Designing an antibody Fv against a protein adenylyltransferase

The target is a protein adenylyltransferase from Methanomicrobiales, or possibly one domain of it.

Target sequence: MSTTSPSSLPIVLSELNSHIDKIRGTYGVTRLGVFGSVSRREDTLDSDIDILVDFPPEKGIYRKFIHLADELEEIFGRSVDLVTVK

The site centers on a target helix that runs from hydrophobic Tyr62, Phe65 and Ile66 to acidic Asp70, Glu71, Glu73 and Glu74, with a loop and strand alongside.

Starting Fv: VH: QVQLVQSGAEVKKPGSSVKVSCKASGYTPDIKYISWVRQAPGQGLEYLGIIIVSVGLTNYNEKFKGRVTITADKSTSTAYMELSSLRSEDTAVYYCARDNGTEGGPSGLMGVWGQGTMVTVSS VL: DVVMTQSPLSLPVTLGQPASISCRSSQSLVSSSGITLLYWFQQRPGQSPRRLIYKGSRRSSGVPDRFSGSGSGTDFTLKISRVEAEDVGVYYCMQDFHTPFTFGQGTKLEIK

Backbone model:
């Protein structure tokens, strides 16, 4: 019986949920979700955390995008690959 | 080891354009951001713009008034910066810089720099 | 544009002694989430810039622990606890909280 590391998904969701109201208030996002290897419980500790985000149409989205990615990296302590639906 | 290799030095006449390439060398983690920065001889660093590679969104320093265009080609791991309507004050070394890559922690901007490309604009 | 003001612009230091470089921004660089969006770069003579510090105080991989960044709001400091010969070069602060991203004028560190 091999021992397996717990999936990151419960930890990622817990951290996201505890910060989500502040994230919505600061960045104006309308939807934010986990996808990729973390969502499939196939990630390693070195894997990027793939986050899908939906911004309302507005000026300056590139700045909000970069700063949200930075904040999520601080929250998770891991590299984040942020993707938007334009 | 991650390296960014830029195209070679260029000598250009005023009014022309220059396009500098920046290619990730070797096996690299996915690039998230490519920034472009220049340095005139004997002077400090100046931001030109950035591309968010995953979505193709760009931001440019308004000082350049639409003269700068930044693109990326994921299939070749290469980014490009084009500066049009060149003037003598555009003589500088042009750098590309990427995020730190995936190392299991926060990465930020400009963690890895290219070697620079000298662009000389003279009559 | 956010103005980044470095002090001093020239910094002669005796080998083995500490060095301190100040960077002041014309606007706050701390996000509502408390993240400091401030970088320090080192440019050795004839070389490309090298990132030393990001997010105000995090050292980049391979940067010796004699380098540290601190500060908050609009006042930031890069410290070198004991200057070595290889530390000669120009040091730049940069901010990426406000558009466009802007650099300080640079501080030239020399061994006296």
């Amino acid at each position: 019986m091999s021992t397996t590391s717990p999936s990151s998904l419960p930890i990622v969701l817990s951290e996201l949920n505890s910060h989500i109201d502040k994230i919505r208030g600061t960045y104006g996002v309308t939807r934010l979700g986990v996808f990729g290897s973390v969502s499939r419980r196939e990630d390693t500790l070195d894997s990027d955390i793939d986050i899908l985000v939906d911004f309302p149409p507005e000026k300056g989205i590139y700045r909000k995008f970069i700063h949200l990615a930075d904040e999520l990296e601080e929250i998770f302590g891991r590299s984040v690959d942020l993707v938007t639906v334009k | 080891q991650v390296q960014l290799v830029q195209s070679g030095a260029e000598v250009k006449k005023p009014g022309s354009s220059v396009k500098v390439s920046c290619k990730a060398s070797g096996y690299t983690p996915d690039i998230k951001y490519i920034s472009w920065v220049r340095q005139a001889p004997g002077q400090g660093l100046e931001y030109l713009g950035i591309i968010i590679v995953s979505v193709g969104l760009t931001n440019y320093n308004e000082k350049f008034k639409g003269r700068v265009t930044i693109t990326a080609d994921k299939s070749t791991s290469t980014a490009y910066m084009e500066l049009s309507s060149l003037r003598s004050e555009d003589t500088a070394v042009y750098y590309c810089a990427r995020d730190n890559g995936t190392e299991g922690g926060p990465s930020g901007l400009m963690g890895v720099w290219g070697q620079g490309t000298m662009v000389t604009v003279s009559s | 544009d956010v103005v980044m003001t470095q002090s001093p612009l020239s910094l002669p230091v005796t080998l083995g002694q500490p060095a301190s470089i100040s960077c002041r921004s014309s606007q706050s660089l701390v996000s509502s989430s408390g993240i400091t969006l401030l970088y320090w770069f080192q440019q050795r003579p004839g070389q490309s810039p090298r990132r030393l510090i990001y997010k105000g105080s995090r050292r980049s991989s391979g940067v010796p622990d004699r380098f540290s960044g601190s500060g908050s709001g609009t006042d930031f400091t890069l410290k070198i606890s004991r200057v070595e010969a290889e530390d000669v070069g120009v040091y730049y602060c940069m901010q990426d909280f406000h558009t466009p991203f802007t650099f300080g004028q640079g501080t030239k560190l020399e061994i006296k």

Binder residues are always marked heavy or light, and unmarked residues belong to the target. Numbering is sequential along each chain and follows no antibody scheme. All structures and binding outcomes here are computer predictions, not measurements. Each design is made from the best so far, called the working design, and compared with it.

1. Carrying heavy Ser107 to Asn, the Fv probably binds no differently from the starting design. Both residues hydrogen-bond to Glu73 from CDR-H3, through backbone and side chain. Asn also rests against Glu73 and bonds to Ser79, while light Ser33 loses its bond to Glu71. The changes may offset one another, and Ser stays.

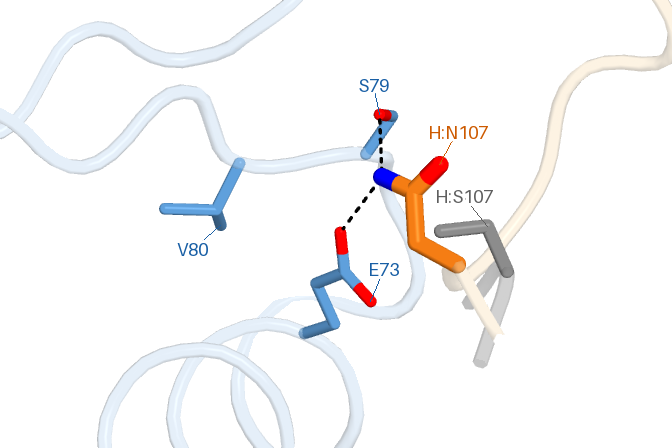
Heavy Ser107 to Asn, with the old side chain gray, the new one orange, and target Glu73, Ser79 and Val80 blue. Here and below, any dashes link polar atoms that lie close in one sampled model; only those that persist from model to model count as bonds in the text.

2. Computationally, the design with heavy Ser54 to Trp and light Thr99 to Val binds less favorably than the working design. Heavy Ser54 grazes Phe65, Asp81 and Leu82, and light Thr99 packs against and hydrogen-bonds to Tyr62. The variant cannot be placed reliably on the target. Trp may be too bulky and Val lacks a hydroxyl, but neither effect is isolated.

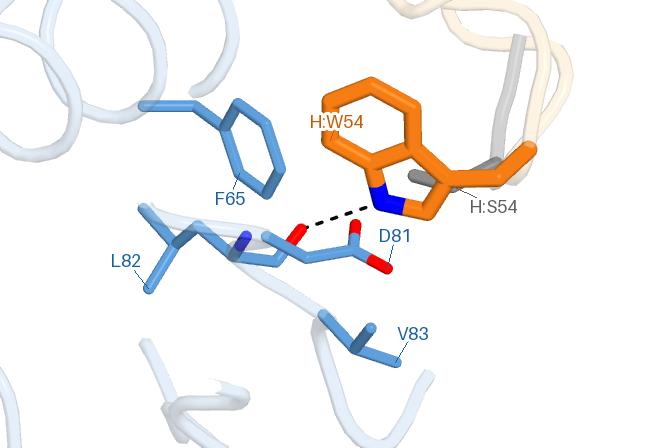
Heavy Ser54 to Trp, with target Phe65, Asp81, Leu82 and Val83.

3. Assessed with heavy Ser107 to His and light Thr99 to Ile, the binder is predicted to underperform the working design. The original residues hydrogen-bond to Glu73 and Tyr62, respectively. Ile cannot make a side-chain hydrogen bond, but the new pose is uncertain and either mutation could be responsible.

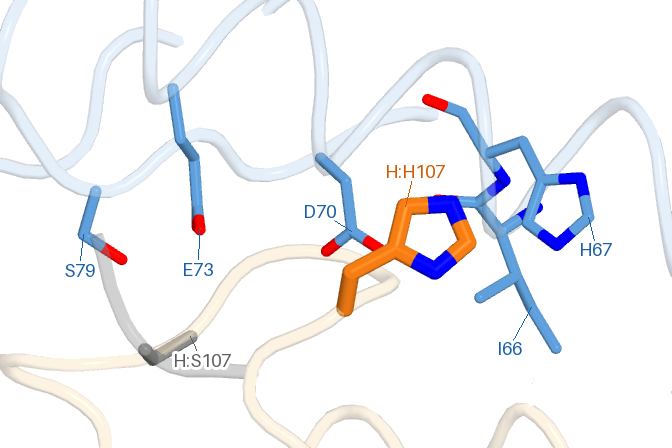
Heavy Ser107 to His, laid onto the earlier design's pose, with target residues including Asp70, Glu73 and Ser79.

4. Consider heavy Asn59 to Tyr, in CDR-H2. Predicted affinity is neither raised nor lowered. Tyr keeps the packing against Tyr62, but both this position and light Thr99 lose their hydrogen bonds to it. Contact between the aromatic rings may compensate. The mutation is not kept.

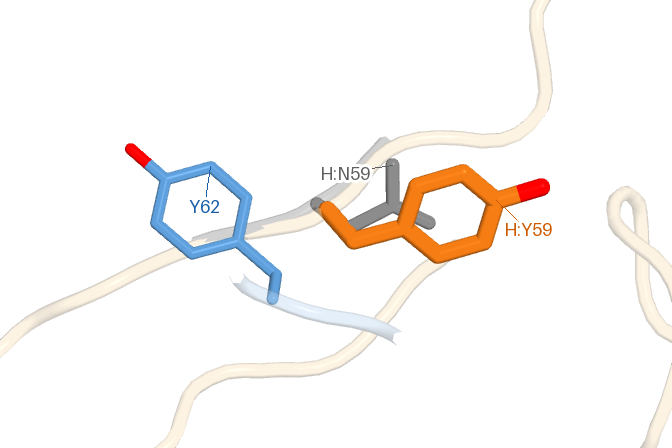
Heavy Asn59 to Tyr, beside target Tyr62.

5. After heavy Asn59 to His and light Ser31 to Asn, modelled binding improves. His retains both the packing and the hydrogen bond to Tyr62, and light 31, previously without steady contact, brushes Tyr27. Heavy Ile50, Leu57 and Pro106 gain packing against Tyr62, Ile61 and Glu74, respectively. A ring that can hydrogen-bond may suit Tyr62, although the credit cannot be divided. Both mutations enter the working design.

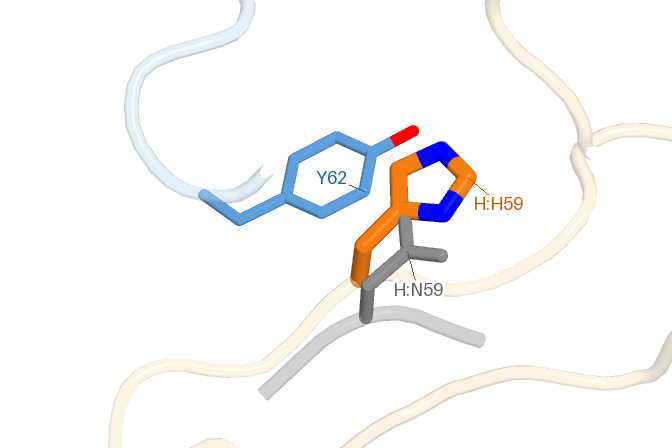
Heavy Asn59 to His, beside target Tyr62.

6. Carrying heavy Ser54 to Leu, the Fv is probably a weaker binder than the working design. Ser lightly contacts Phe65 and Leu82, whereas Leu skims Leu82 and Val83. The larger side chain gains no firm packing, which suggests that the edge of this strand suits a small polar residue.

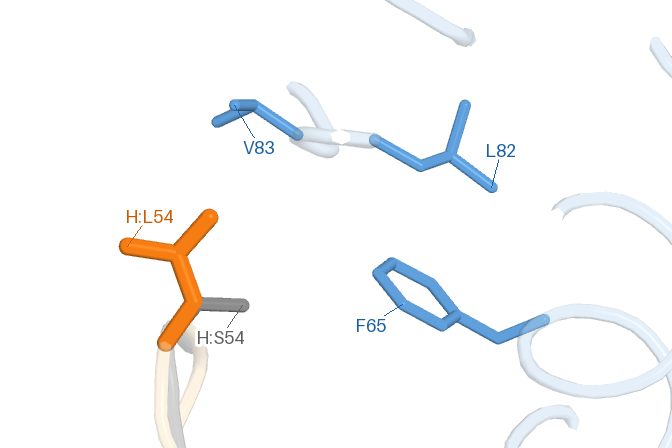
Heavy Ser54 to Leu, with target Phe65, Leu82 and Val83.

7. Computationally, the design with heavy Pro106 to Glu binds comparably to the working design. Pro lies against Glu73 and Glu74, while Glu makes no lasting contact, as might be expected of an acid near other acids. Light Ile35 also loses its packing against Glu71. The contacts do not explain why these losses are tolerated. Pro stays.

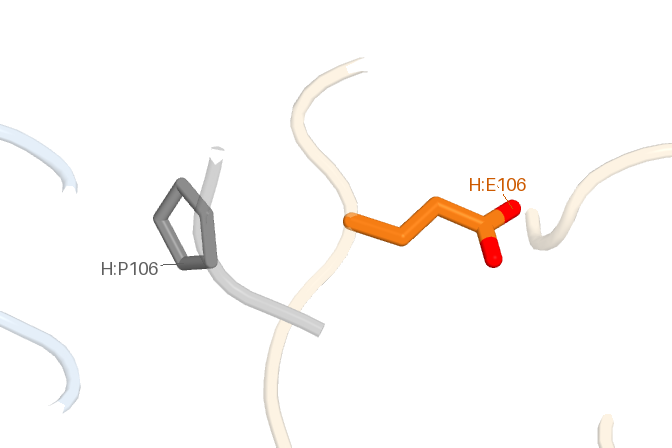
Heavy Pro106 to Glu, with the old binder laid onto the new pose and no target residue close enough to draw.

8. Assessed with heavy Val55 to Pro and light Ser33 to Asn, the binder is expected to underperform the working design. Pro keeps Val's contact with Thr84 but loses the packing against Phe65 and a backbone hydrogen bond to Lys86. Light Asn33 retains the bond to Glu71 and adds one to Lys22. Proline's rigid backbone, which lacks an amide hydrogen, is a plausible cause but is not tested alone.

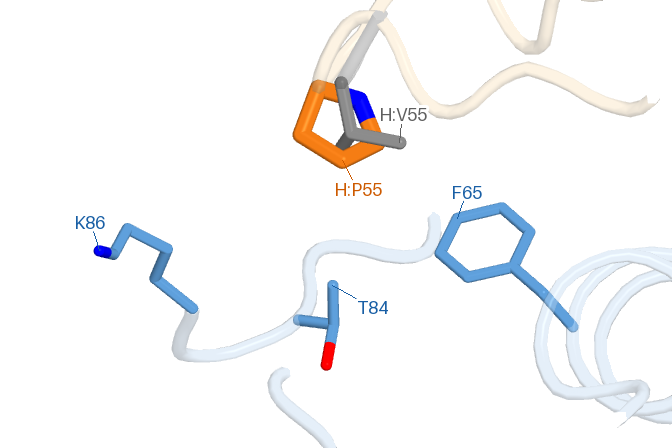
Heavy Val55 to Pro, with target Phe65, Thr84 and Lys86.

9. Consider heavy Ile52 to Tyr. Predicted affinity is sharply lowered. From CDR-H2, Ile nestles against Tyr62, Phe65 and Ile66, whereas the variant has no dependable pose. This hydrophobic patch probably cannot accommodate a long ring with a polar tip.

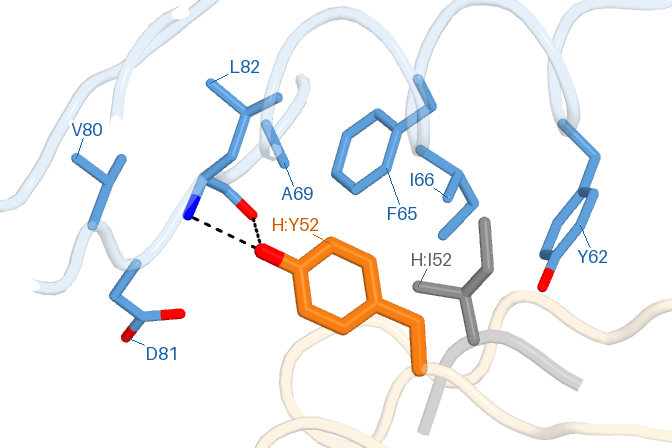
Heavy Ile52 to Tyr, with target residues including Tyr62, Phe65 and Ile66.

10. After light Thr99 to Asp, in CDR-L3, computed binding improves. Asp keeps the hydrogen bond to Tyr62 and also packs against it. Light Asp96 gains packing against His67, light Phe101 against Arg63 and heavy Pro106 against Asp70, though heavy Leu57 leaves Ile61. A short carboxylate may suit both the tyrosine hydroxyl and the positive charge of nearby Arg63. The mutation is carried forward.

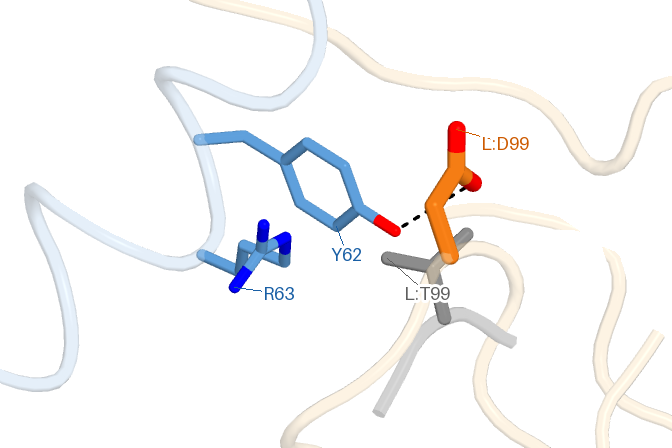
Light Thr99 to Asp, with target Tyr62 and Arg63.

11. Carrying heavy Gly105 to Ala and light Leu37 to Asn, the Fv probably binds much like the working design. Where Gly only grazes Glu73, Ala packs against Glu73 and Arg78. Meanwhile, the contact of light 37 with His67 becomes faint, and heavy Leu109 leaves Ile66. Gains and losses may cancel, and neither mutation is kept.

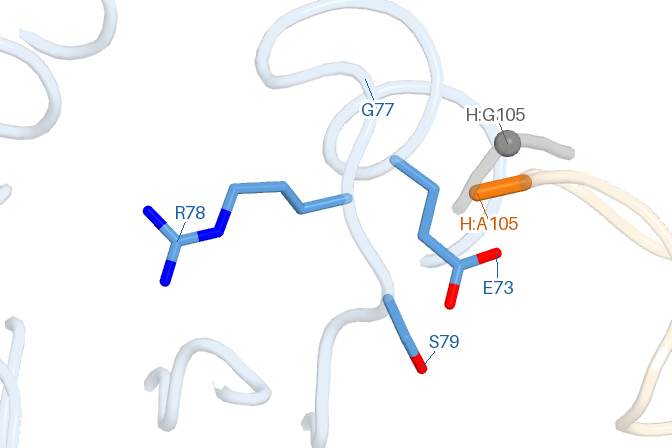
Heavy Gly105 to Ala, with target Glu73, Gly77, Arg78 and Ser79.

12. Computationally, the design with light Phe97 to Thr binds far less favorably than the working design. The backbone hydrogen bond to Arg63 survives. Despite some gains elsewhere, light Ser32 and Ser33 lose their bonds to Thr26, and light Asp96 stops packing against His67. The ring may therefore act indirectly, by bracing the light-chain loops.

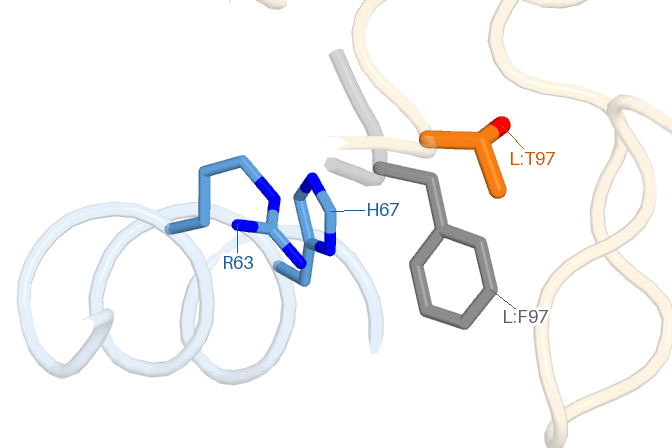
Light Phe97 to Thr, with target Arg63 and His67.

13. Assessed with light Asp99 to Glu, the binder is predicted to underperform the working design. Asp packs against and hydrogen-bonds to Tyr62, whereas Glu merely brushes Tyr62 and Arg63. Since the charge is unchanged, the extra methylene probably carries the carboxylate out of position.

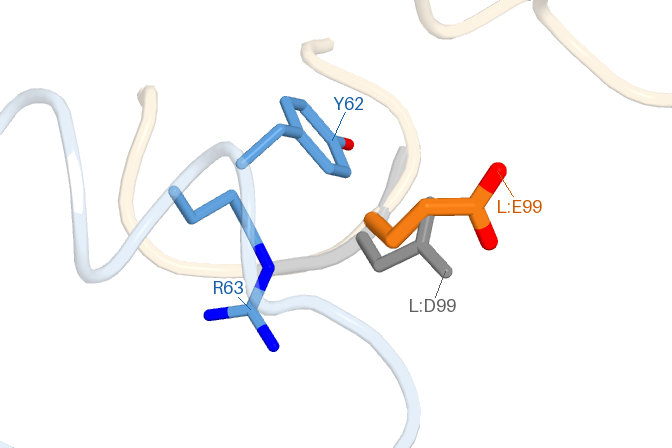
Light Asp99 to Glu, with target Tyr62 and Arg63.

14. Consider light Asp96 to Thr together with light Phe97 to Leu. Expected affinity is lowered. Their respective backbone bonds to His67 and Arg63 persist, but light 96 no longer packs against His67. Loss of the ring may contribute, as in design 12, although the two effects cannot be separated.

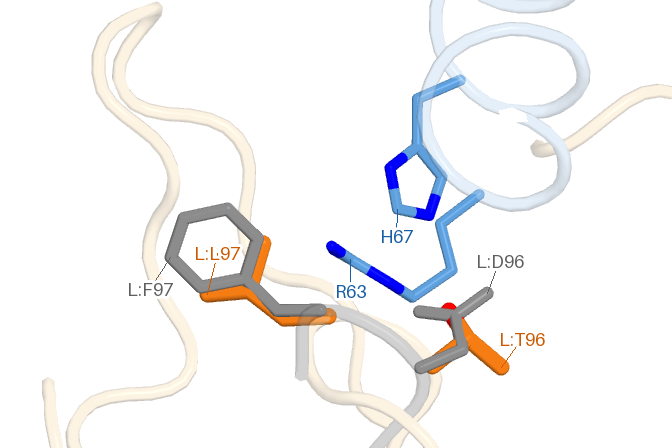
Light Asp96 to Thr and light Phe97 to Leu, with target Arg63 and His67.

15. After heavy Gly108 to Arg, modelled binding remains comparable. Gly scarcely reaches Asp70, while Arg lies against it and forms salt bridges with Asp70 and Glu74. However, heavy Pro106 and light Lys55 lose their packing against Asp70. That loss, along with the cost of desolvating charges, may absorb the benefit. Gly stays.

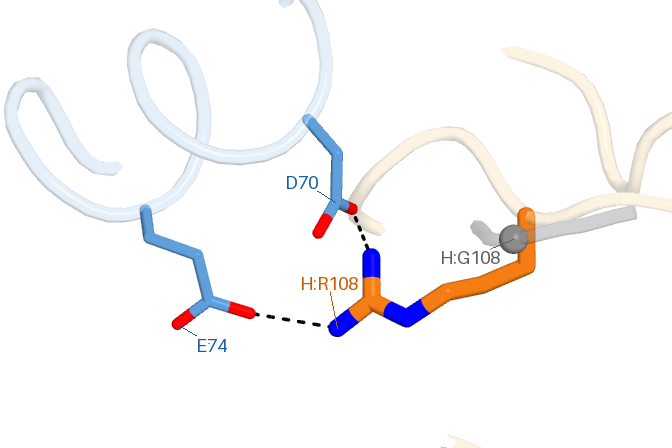
Heavy Gly108 to Arg, with target Asp70 and Glu74.

16. Carrying heavy His59 to Asn and light Asp96 to Thr, the Fv is probably a weaker binder than the working design. Heavy Asn59 packs against and hydrogen-bonds to Tyr62, where His at this stage only packs. Light Thr96 keeps the backbone bond to His67 but loses the packing. The parallel with design 14 casts suspicion on Thr without isolating it.

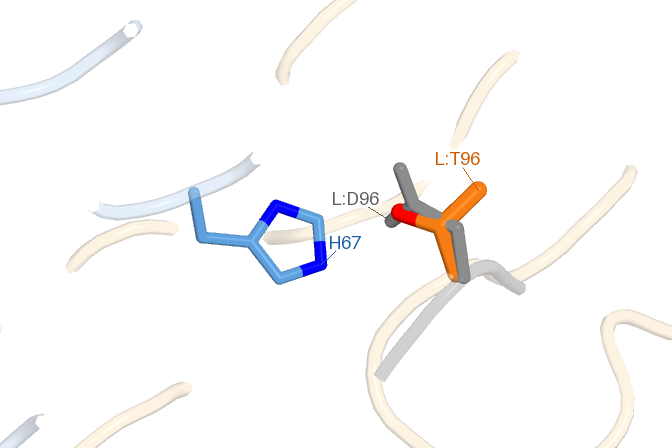
Light Asp96 to Thr, beside target His67.

17. Assessed with heavy Thr102 to Tyr, the binder is predicted to outperform the working design. Thr has no steady contact, but Tyr reaches from CDR-H3 across Glu73, Gly77, Arg78 and Ser79, and hydrogen-bonds to the Gly77 backbone. Covering this loop apparently outweighs losing light Ser32's bond to Thr26 and light Asp96's packing against His67. The mutation is carried forward.

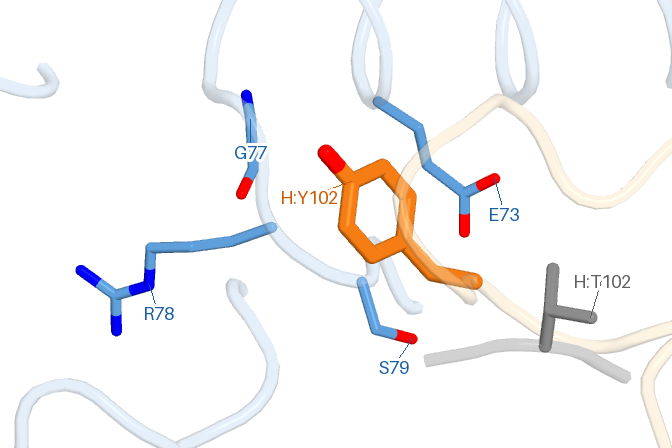
Heavy Thr102 to Tyr, with target Glu73, Gly77, Arg78 and Ser79.

18. Consider heavy Val55 to Trp. Predicted affinity is essentially unchanged. Val rests against Val83 and Thr84, while Trp contacts Ile61, Phe65 and Thr84. Light Ser32 regains its bond to Thr26, but heavy Lys32 loses one to Ser79. There seems to be room for bulk here without any net benefit, and Val stays.

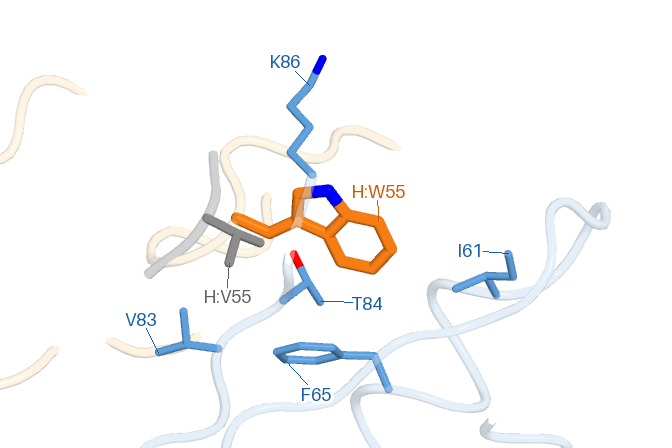
Heavy Val55 to Trp, with target Ile61, Phe65, Val83, Thr84 and Lys86.

The best overall is design 17, which combines heavy Asn59 to His, heavy Thr102 to Tyr, light Ser31 to Asn and light Thr99 to Asp. It is predicted to bind far better than the start, and its interface is modelled with confidence.

Final Fv: VH: QVQLVQSGAEVKKPGSSVKVSCKASGYTPDIKYISWVRQAPGQGLEYLGIIIVSVGLTHYNEKFKGRVTITADKSTSTAYMELSSLRSEDTAVYYCARDNGYEGGPSGLMGVWGQGTMVTVSS VL: DVVMTQSPLSLPVTLGQPASISCRSSQSLVNSSGITLLYWFQQRPGQSPRRLIYKGSRRSSGVPDRFSGSGSGTDFTLKISRVEAEDVGVYYCMQDFHDPFTFGQGTKLEIK

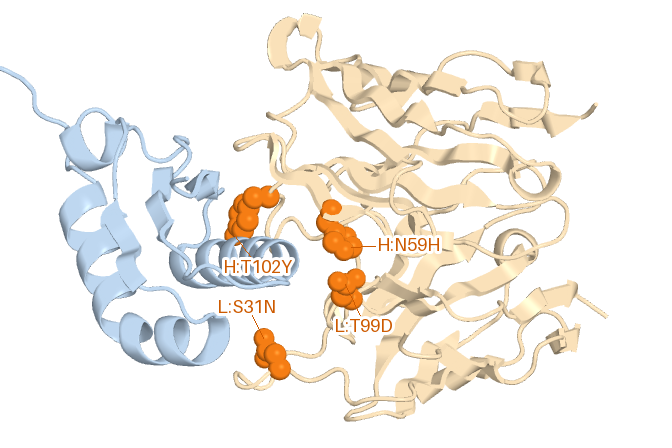
The whole final complex, with the target pale blue, the binder pale orange and the side chains that differ from the start as orange spheres.

At the hydrophobic end of the target helix, the predictions favor aliphatic Ile at heavy 52, with polar residues also lining Tyr62. These are a short Asp at light 99 and, less certainly, His at heavy 59. They also favor aromatic Phe at light 97, possibly as a loop support, and tentatively Asp at light 96 beside His67.

At the acidic end, the modelled interface uses salt bridges from heavy Lys32, light Lys55 and light Arg58, plus hydrogen bonds from heavy Ser107. Another positive charge at heavy 108 brings no predicted gain, whereas Tyr at heavy 102, offering a ring and a hydroxyl to the adjoining loop, does.

The predictions argue most strongly against Tyr at heavy 52 and Thr at light 97. They also disfavor Leu at heavy 54 and the longer Glu at light 99. Evidence from paired mutations alone suggests caution with Trp at heavy 54, Pro at heavy 55, Thr at light 96 and hydrophobic residues at light 99.